Student: A tryptophan stands out in this site on a DUF309 domain-containing protein from Bacillales. How does the starting minibinder meet it?

The target sequence is MRRKPNADNGSEEWGMLRKEPNFIAFLYFFNEERDYFECHEVMEELWLEHGRHPLLQGLLQVAVGLYHCRNGNGRGARKLLRQAADKLERYPADALGLELDTLLGEVRTYLAGLAAAGDDADAFGFYDLTIRMHDGVLEEQVRAYAARRRENGAADAAP

The starting binder is STAELIDEYEEEILLLFPDIDPYQAFLPIAEAAPGMTEEEVRARLEELFARLEEAVAERRARRAQ

Here is the predicted structure of the unmutated complex.
């Protein structure tokens, strides 16, 4: 995309983005299912629909970085997580209703760990991250999404 | 350089096609690269990406059924 929005670009757009079904699904898959591949599927769609917004790209890169680390590609994980940190640091600590500064700190700790292990994913010892939510309404929406998925089962989870 | 070009495409594969092993995807191109110009290497990388995008589009179409 030719133009990269930041936190000040369209405050109503930011509020609407936090309500997008794919954003809520991303947080659910990341925090509850730990399904980082599905995180990629839903966030890539959202990211492309919103002009490849750098904050969304950063979140996508966190999820895909964890995916690669879990699958034994520590070098690829470190590349993506470094790029994610570079993007996330440009945004307010509470962007999208998230505790973004907490996530950024956790990503930087991850990067240091991978470097100390020489990007050897087995030596590093994979662990999940959790994206904390500052916005209680967003938290409730993720919880409601999770409840609907349990009622409908994975095959019937489509909107 | 050719090496820088391949590195840039690796970053895109890692993000956009996480179920693809970049080493396996790039191997034929990397082996041929010493005998190729940057333009030729870029064309091969673009062809690789087009195939990957088509495969992903087909997979997503099947999931939507």
């Amino acid at each position: 995309m030719r133009r990269k929005p930041n936190a000040d670009n369209g405050s109503e757009e930011w509020g609407m983005l936090r309500k997008e079904p794919n954003f809520i699904a991303f947080l659910y898959f990341f925090n509850e299912e730990r399904d980082y591949f599905e995180c990629h599927e839903v966030m890539e769609e959202l990211w492309l629909e919103h002009g490849r917004h750098p904050l969304l790209q950063g979140l996508l890169q966190v999820a895909v970085g964890l995916y690669h680390c879990r699958n034994g590609n520590g070098r690829g994980a470190r590349k993506l997580l470094r790029q994610a940190a570079d993007k996330l640091e440009r945004y307010p600590a509470d962007a999208l209703g998230l505790e973004l500064d907490t996530l950024l700190g956790e990503v930087r700790t991850y990067l240091a760990g991978l470097a100390a292990a020489g990007d050897d994913a087995d030596a590093f010892g994979f662990y999940d991250l959790t994206i904390r939510m500052h916005d209680g309404v967003l938290e409730e929406q993720v919880r409601a999404y999770a409840a609907r998925r349990r009622e409908n089962g994975a095959a019937d989870a489509a909107p | 350089s050719t090496a820088e070009l391949i590195d840039e495409y690796e970053e895109e594969i890692l993000l956009l096609f996480p179920d693809i092993d970049p080493y396996q995807a790039f191997l034929p191109i990397a082996e041929a690269a010493p005998g190729m110009t940057e333009e030729e290497v870029r064309a091969r990388l673009e062809e690789l990406f087009a195939r990957l995008e088509e495969a992903v589009a087909e997979r997503r179409a099947r999931r939507a059924q």

Tutor: All the structures and binding effects here are computed, not measured. That tryptophan, Trp47, touches Leu16 on the binder's first helix. Next door, binder Leu15 nestles among target Leu60, Gln61 and Val64, and binder Leu14 lies against target His68, Gly76 and Leu80. The following loop covers target Phe37, with salt bridges flanking this patch.

Student: Suppose L14M/P18I were present. Would this become a poorer binder?

Tutor: Yes, it is predicted to be poorer. Binder Leu14 makes a backbone hydrogen bond to target His68, whereas Met14 leaves His68 and Gly76 to rest on Lys79 and Leu80. In the binder's loop, Ile18 keeps proline's contacts with target Phe37, His40 and Tyr67 and adds Val64. The pose shifts, and either substitution could be responsible.

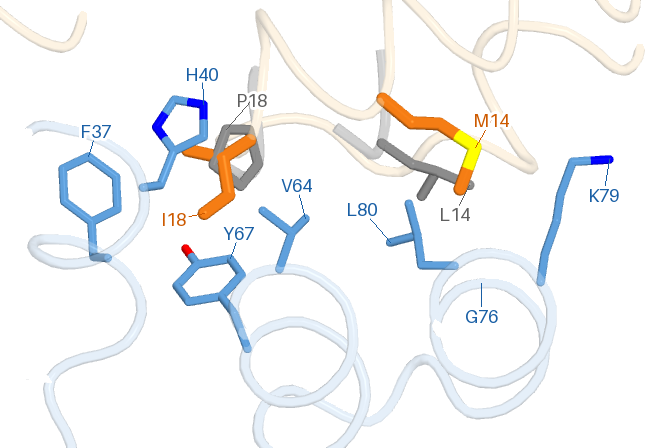
L14M/P18I, with old side chains gray, new ones orange, and target residues including Phe37, Tyr67 and Leu80 blue. Throughout, dashed lines are the polar contacts of just the one model drawn; the text follows the consensus of the predictions, so the two can differ.

Student: I'm deciding whether to order L15I/R59N. Does it bind better or worse than the best design so far?

Tutor: Worse; predicted binding drops. Binder Ile15 trades target Val64 for Trp47 and Gln57, suggesting that its branching seats it differently. On the binder's third helix, Asn59 loses arginine's salt bridge to target Glu41, and neighboring bridges to Glu38 and Glu44 also go. This step cannot separate those effects.

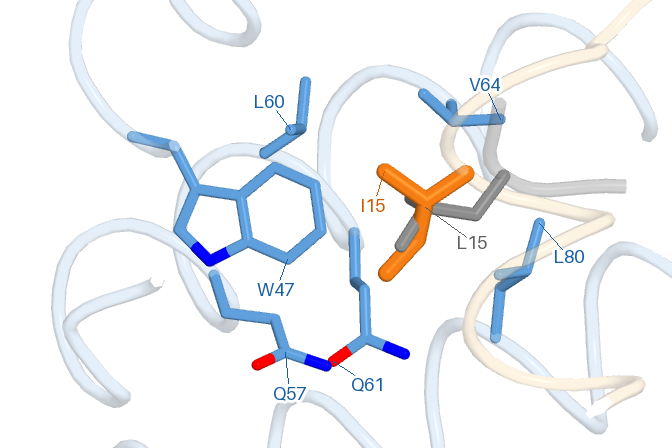
L15I among target Trp47, Gln57, Leu60, Gln61 and Val64.

Student: What happens to binding with D7N/L15Y?

Tutor: It likely goes down. Binder Asp7 pairs with target Arg75 and Lys79 through a charge that asparagine lacks, and tyrosine may be too bulky for binder Leu15's pocket. Both are inferences, since no reliable pose emerges.

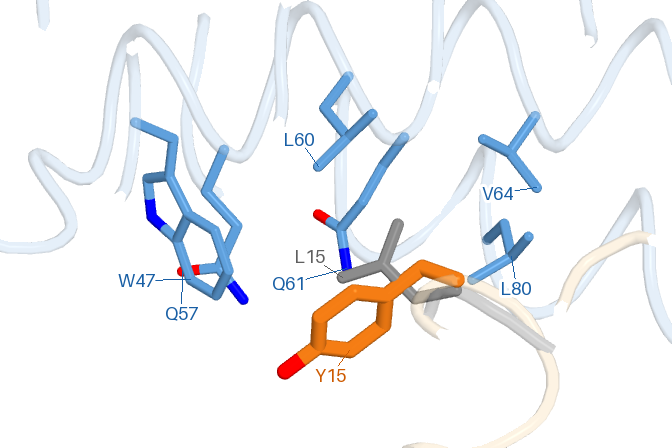
L15Y with target Leu60, Gln61 and Val64.

Student: Would L15A alone make a poorer binder?

Tutor: Yes, a far poorer one in the predictions. The variant cannot be placed with confidence, but alanine's methyl group presumably leaves empty much of the space leucine fills between target Leu60, Gln61 and Val64. This step isolates the importance of binder Leu15.

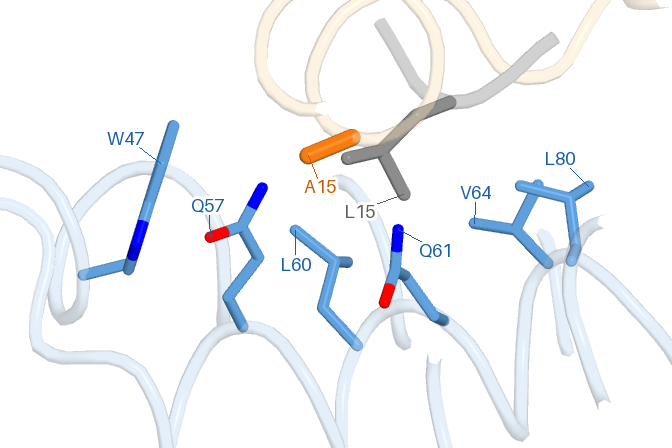
L15A beside target Leu60, Gln61, Val64 and Leu80.

Student: If I order R60L, should I expect better or worse binding?

Tutor: Neither; expect about the same. Binder Arg60 forms salt bridges with target Glu41 and Glu44, while leucine only grazes Glu44. Those bridges may bring little net gain, as is common where water competes for charges. The starting design remains the best design so far.

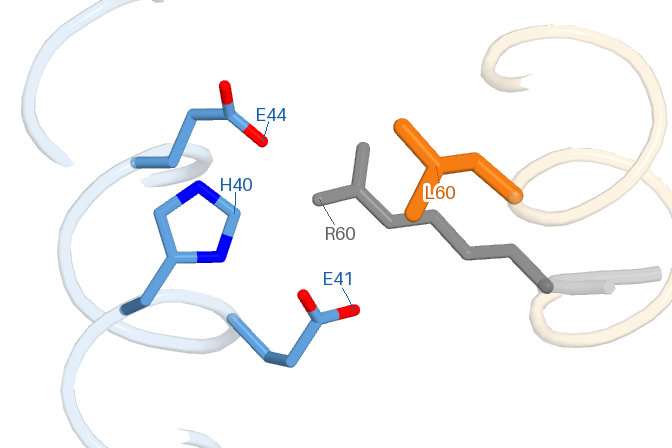
R60L opposite target His40, Glu41 and Glu44.

Student: What does R63I do to binding?

Tutor: Binding likely stays put. Binder Arg63, also on the third helix, pairs with target Glu38 and Glu41, and isoleucine finds no lasting contact. These bridges also seem dispensable, but the substitution is not kept.

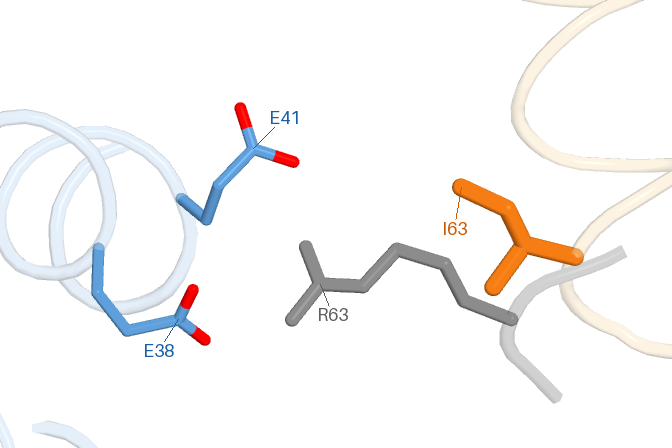
R63I opposite target Glu38 and Glu41.

Student: Suppose the binder carried L14I/P18M. Would it be poorer?

Tutor: Yes, the prediction is poorer, with no dependable pose. Isoleucine branches close to the backbone and may fit against target His68 less well than leucine. Methionine removes proline's rigidity from the loop over target Phe37. Either could matter.

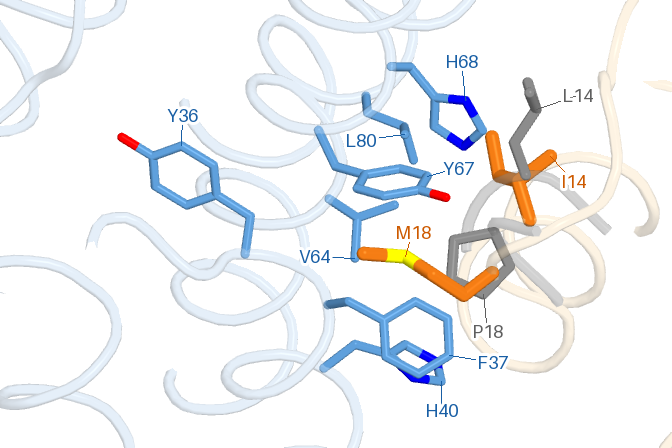
L14I/P18M with target Phe37, His40, Tyr67, His68 and Leu80.

Student: I'm considering L15K/D19W. Is it better or worse than the best design so far?

Tutor: Far worse; computed binding drops sharply, and the binder's placement is uncertain. Lysine would bring a charge into the largely nonpolar pocket at target Leu60 and Val64, which is usually costly. Tryptophan replacing loop residue Asp19, beside target Phe37, may add to the damage.

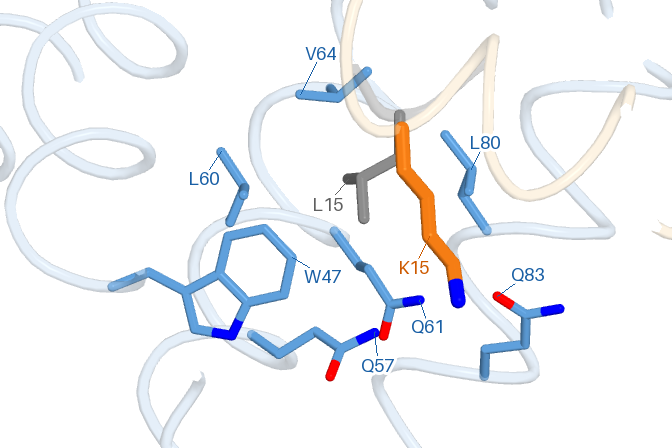
L15K laid onto the earlier design's pose, among target Leu60, Gln61 and Val64.

Student: What happens to binding in the D19L variant?

Tutor: It likely falls. Binder Leu19 touches target Phe37 just as aspartate does. Elsewhere, binder Leu15 gains target Leu80 and binder Pro18 gains a backbone hydrogen bond to target Tyr67, but binder Leu14 loses its packing against Gly76 and Leu80. That loss may outweigh the gains.

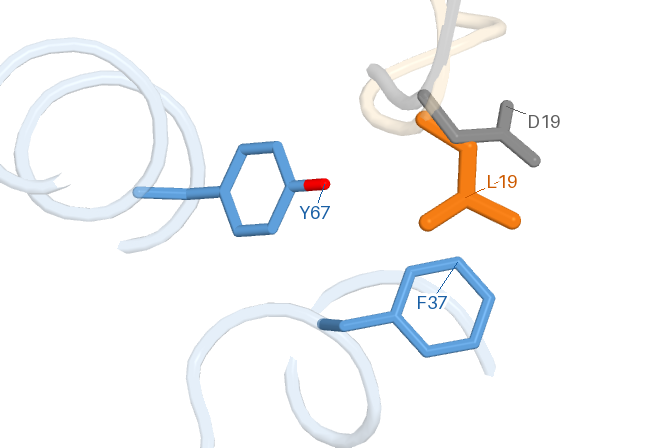
D19L beside target Phe37 and Tyr67.

Student: Would L14Q weaken the binder?

Tutor: Yes, it is modelled as weaker. There is no trustworthy pose to inspect, but a polar amide probably suits the surface of target His68, Gly76 and Leu80 less well than leucine's hydrocarbon does.

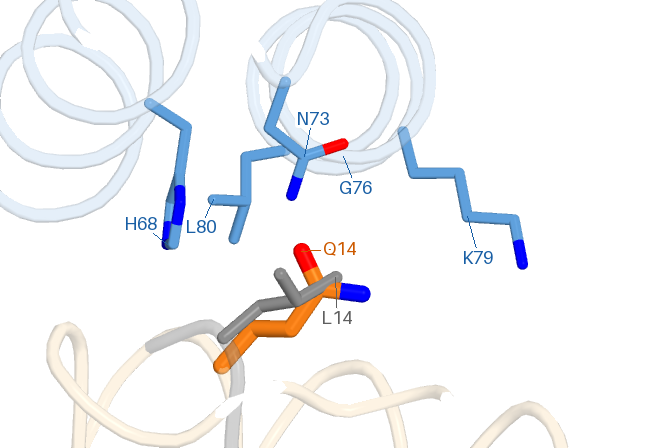
L14Q with target His68, Gly76 and Leu80.

Student: Before I order L14S/L16W, does it bind better or worse?

Tutor: Far worse, by prediction, and without a settled pose. Serine would remove most of binder Leu14's nonpolar surface, while tryptophan replacing binder Leu16 might crowd target Trp47. Their shares of the loss are unknown.

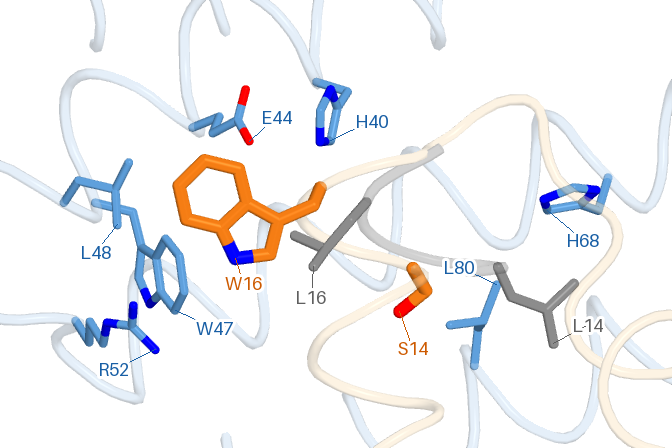
L14S/L16W with target His40, Trp47, His68 and Leu80.

Student: How does binding respond to D19N?

Tutor: It likely goes up, so Asn19 joins the best design so far. Both side chains touch target Phe37, and the contacts don't explain the gain. Shedding a negative charge near the target's acidic stretch may help, though D19L suggests the replacement must also stay polar or similar in shape.

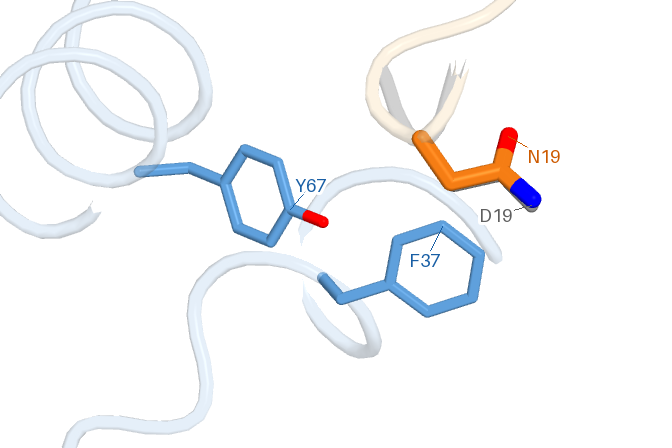
D19N beside target Phe37 and Tyr67.

Student: Suppose D7E/L15H were added to that design. Would it become poorer?

Tutor: Yes, it is expected to be far poorer. Glutamate retains the charge that binder Asp7 offers target Lys79, while histidine puts a polar ring in binder Leu15's pocket. Earlier steps make histidine the likelier cause, but it is not isolated and the pose is unresolved.

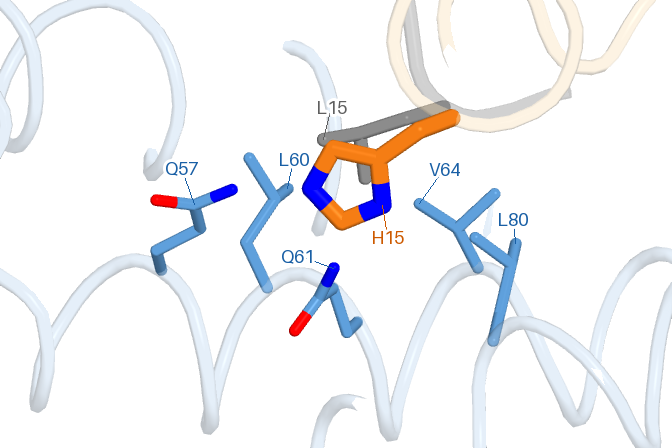
L15H laid onto the earlier design's pose, among target Leu60, Gln61 and Val64.

Student: I'm weighing E11S/P22A. Does it bind better or worse than the best design so far?

Tutor: Better; predicted binding improves, and both substitutions carry forward. On the binder's first helix, Glu11 hydrogen-bonds to target Gln83, whereas Ser11 bonds to both Gln83 and Lys79. Backbone hydrogen bonds also appear from binder Asp7 to target Lys79 and from binder Pro18 to target Tyr67. Serine may let the helix settle closer. Neither proline nor alanine at binder position 22 steadily touches the target, but alanine could stabilize the second helix, so the credit stays open.

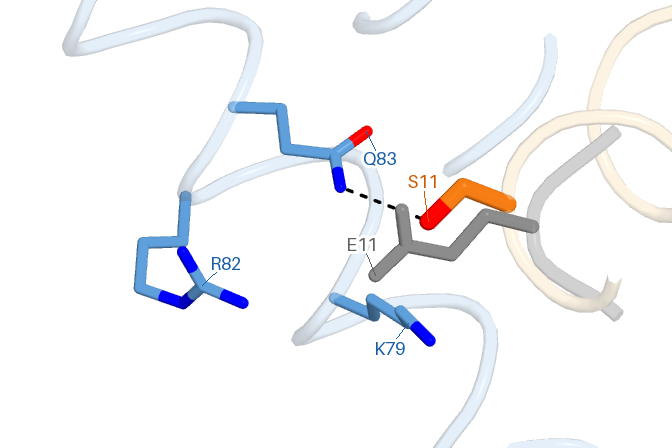
E11S facing target Lys79, Arg82 and Gln83.

Student: What happens to binding with I20P/R59Y?

Tutor: It likely rises, making this the best design so far. At the start of the binder's second helix, Pro20 meets target Asn71, where isoleucine has no stable contact. Binder Tyr59 exchanges arginine's bridge to target Glu41 for packing against Phe37, though binder Pro18 loses its bond to target Tyr67. A stiffer helix start and aromatic packing are both plausible contributors.

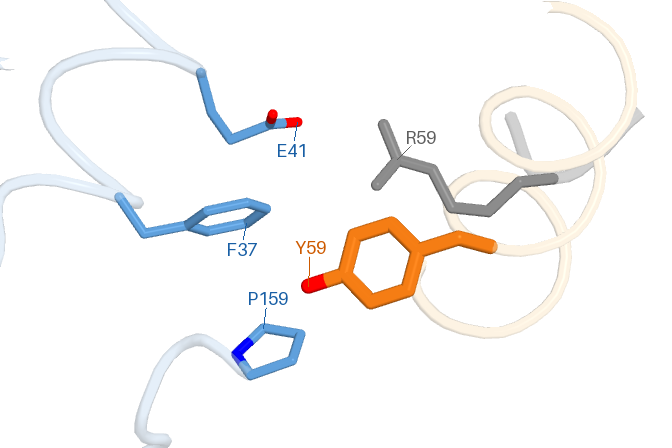
R59Y with target Phe37 and Glu41.

Student: Would adding S11E/P20G make a poorer binder?

Tutor: Yes, a far poorer one as modelled. Binder Glu11 still bonds to target Gln83 but merely leans on Lys79, and binder Asp7 loses its backbone bond to that lysine. Binder Gly20 gives up target Asn71 and may loosen the backbone. Neither substitution can be blamed alone.

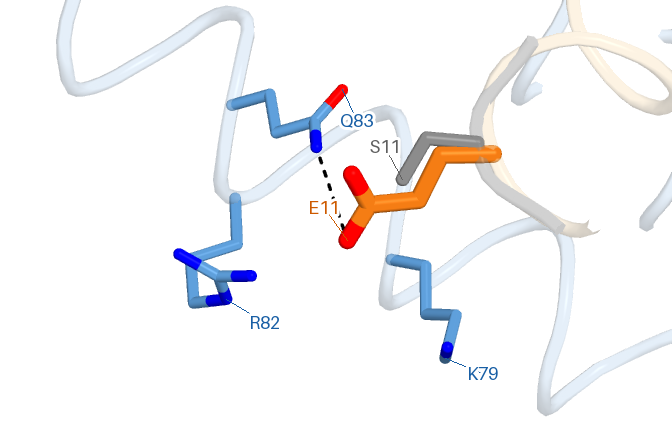
S11E facing target Lys79, Arg82 and Gln83.

Student: If I order S11H/P20T, is it better or worse than the best design so far?

Tutor: Worse; expected binding drops. Binder His11 hydrogen-bonds to target Gln61 and Gln83 but lacks serine's bond to Lys79, and binder Thr20 scarcely reaches target Asn71. A new contact between binder Leu15 and target Leu80 apparently fails to compensate.

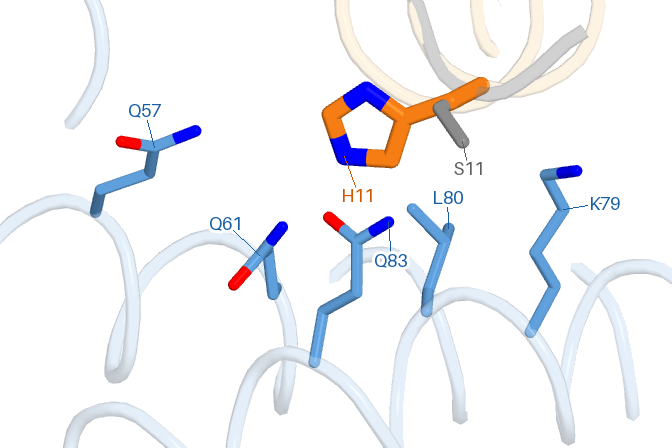
S11H among target Gln61, Lys79 and Gln83.

Student: Which design comes out best overall?

Tutor: The one carrying E11S/D19N/I20P/P22A/R59Y, which has a confidently modelled interface and is predicted to bind far better than the start.

Its sequence is STAELIDEYESEILLLFPNPDAYQAFLPIAEAAPGMTEEEVRARLEELFARLEEAVAEYRARRAQ

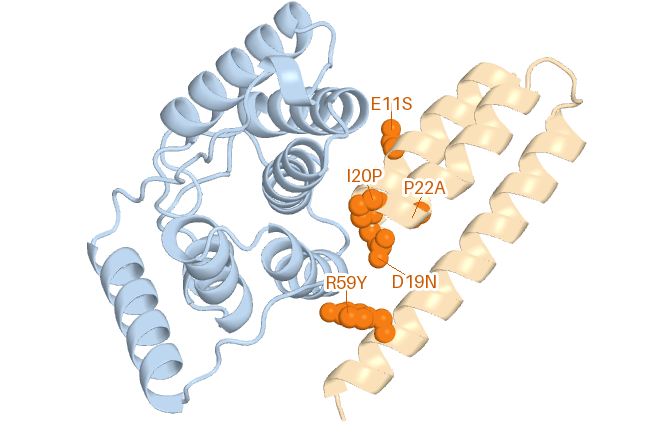
The whole final complex, with the target pale blue, the binder pale orange, and side chains that differ from the start as orange spheres.

Student: So what does this target want from a binder?

Tutor: The predictions favor a core of leucines: binder Leu15 in the pocket of target Leu60, Gln61 and Val64, and binder Leu14 against target His68, Gly76 and Leu80, with backbone hydrogen bonds to His40 and His68 respectively. Every variant replacing either fares worse. Binder Leu16 on target Trp47 and binder Pro18 on target Phe37 and Tyr67 also look worth keeping, though they change only in paired substitutions.

Around that core, the predictions favor asparagine over aspartate or leucine at binder position 19. They also favor, as pairs, small polar Ser11 with Ala22, and rigid Pro20 with aromatic Tyr59. Binder Asp7 and Glu10 keep acidic groups by target Lys79, with their own worth untested, while binder Arg60 and Arg63 each appear replaceable singly. Above all, the predictions argue against shrinking the binder's central leucines or swapping them for polar, charged or bulky side chains.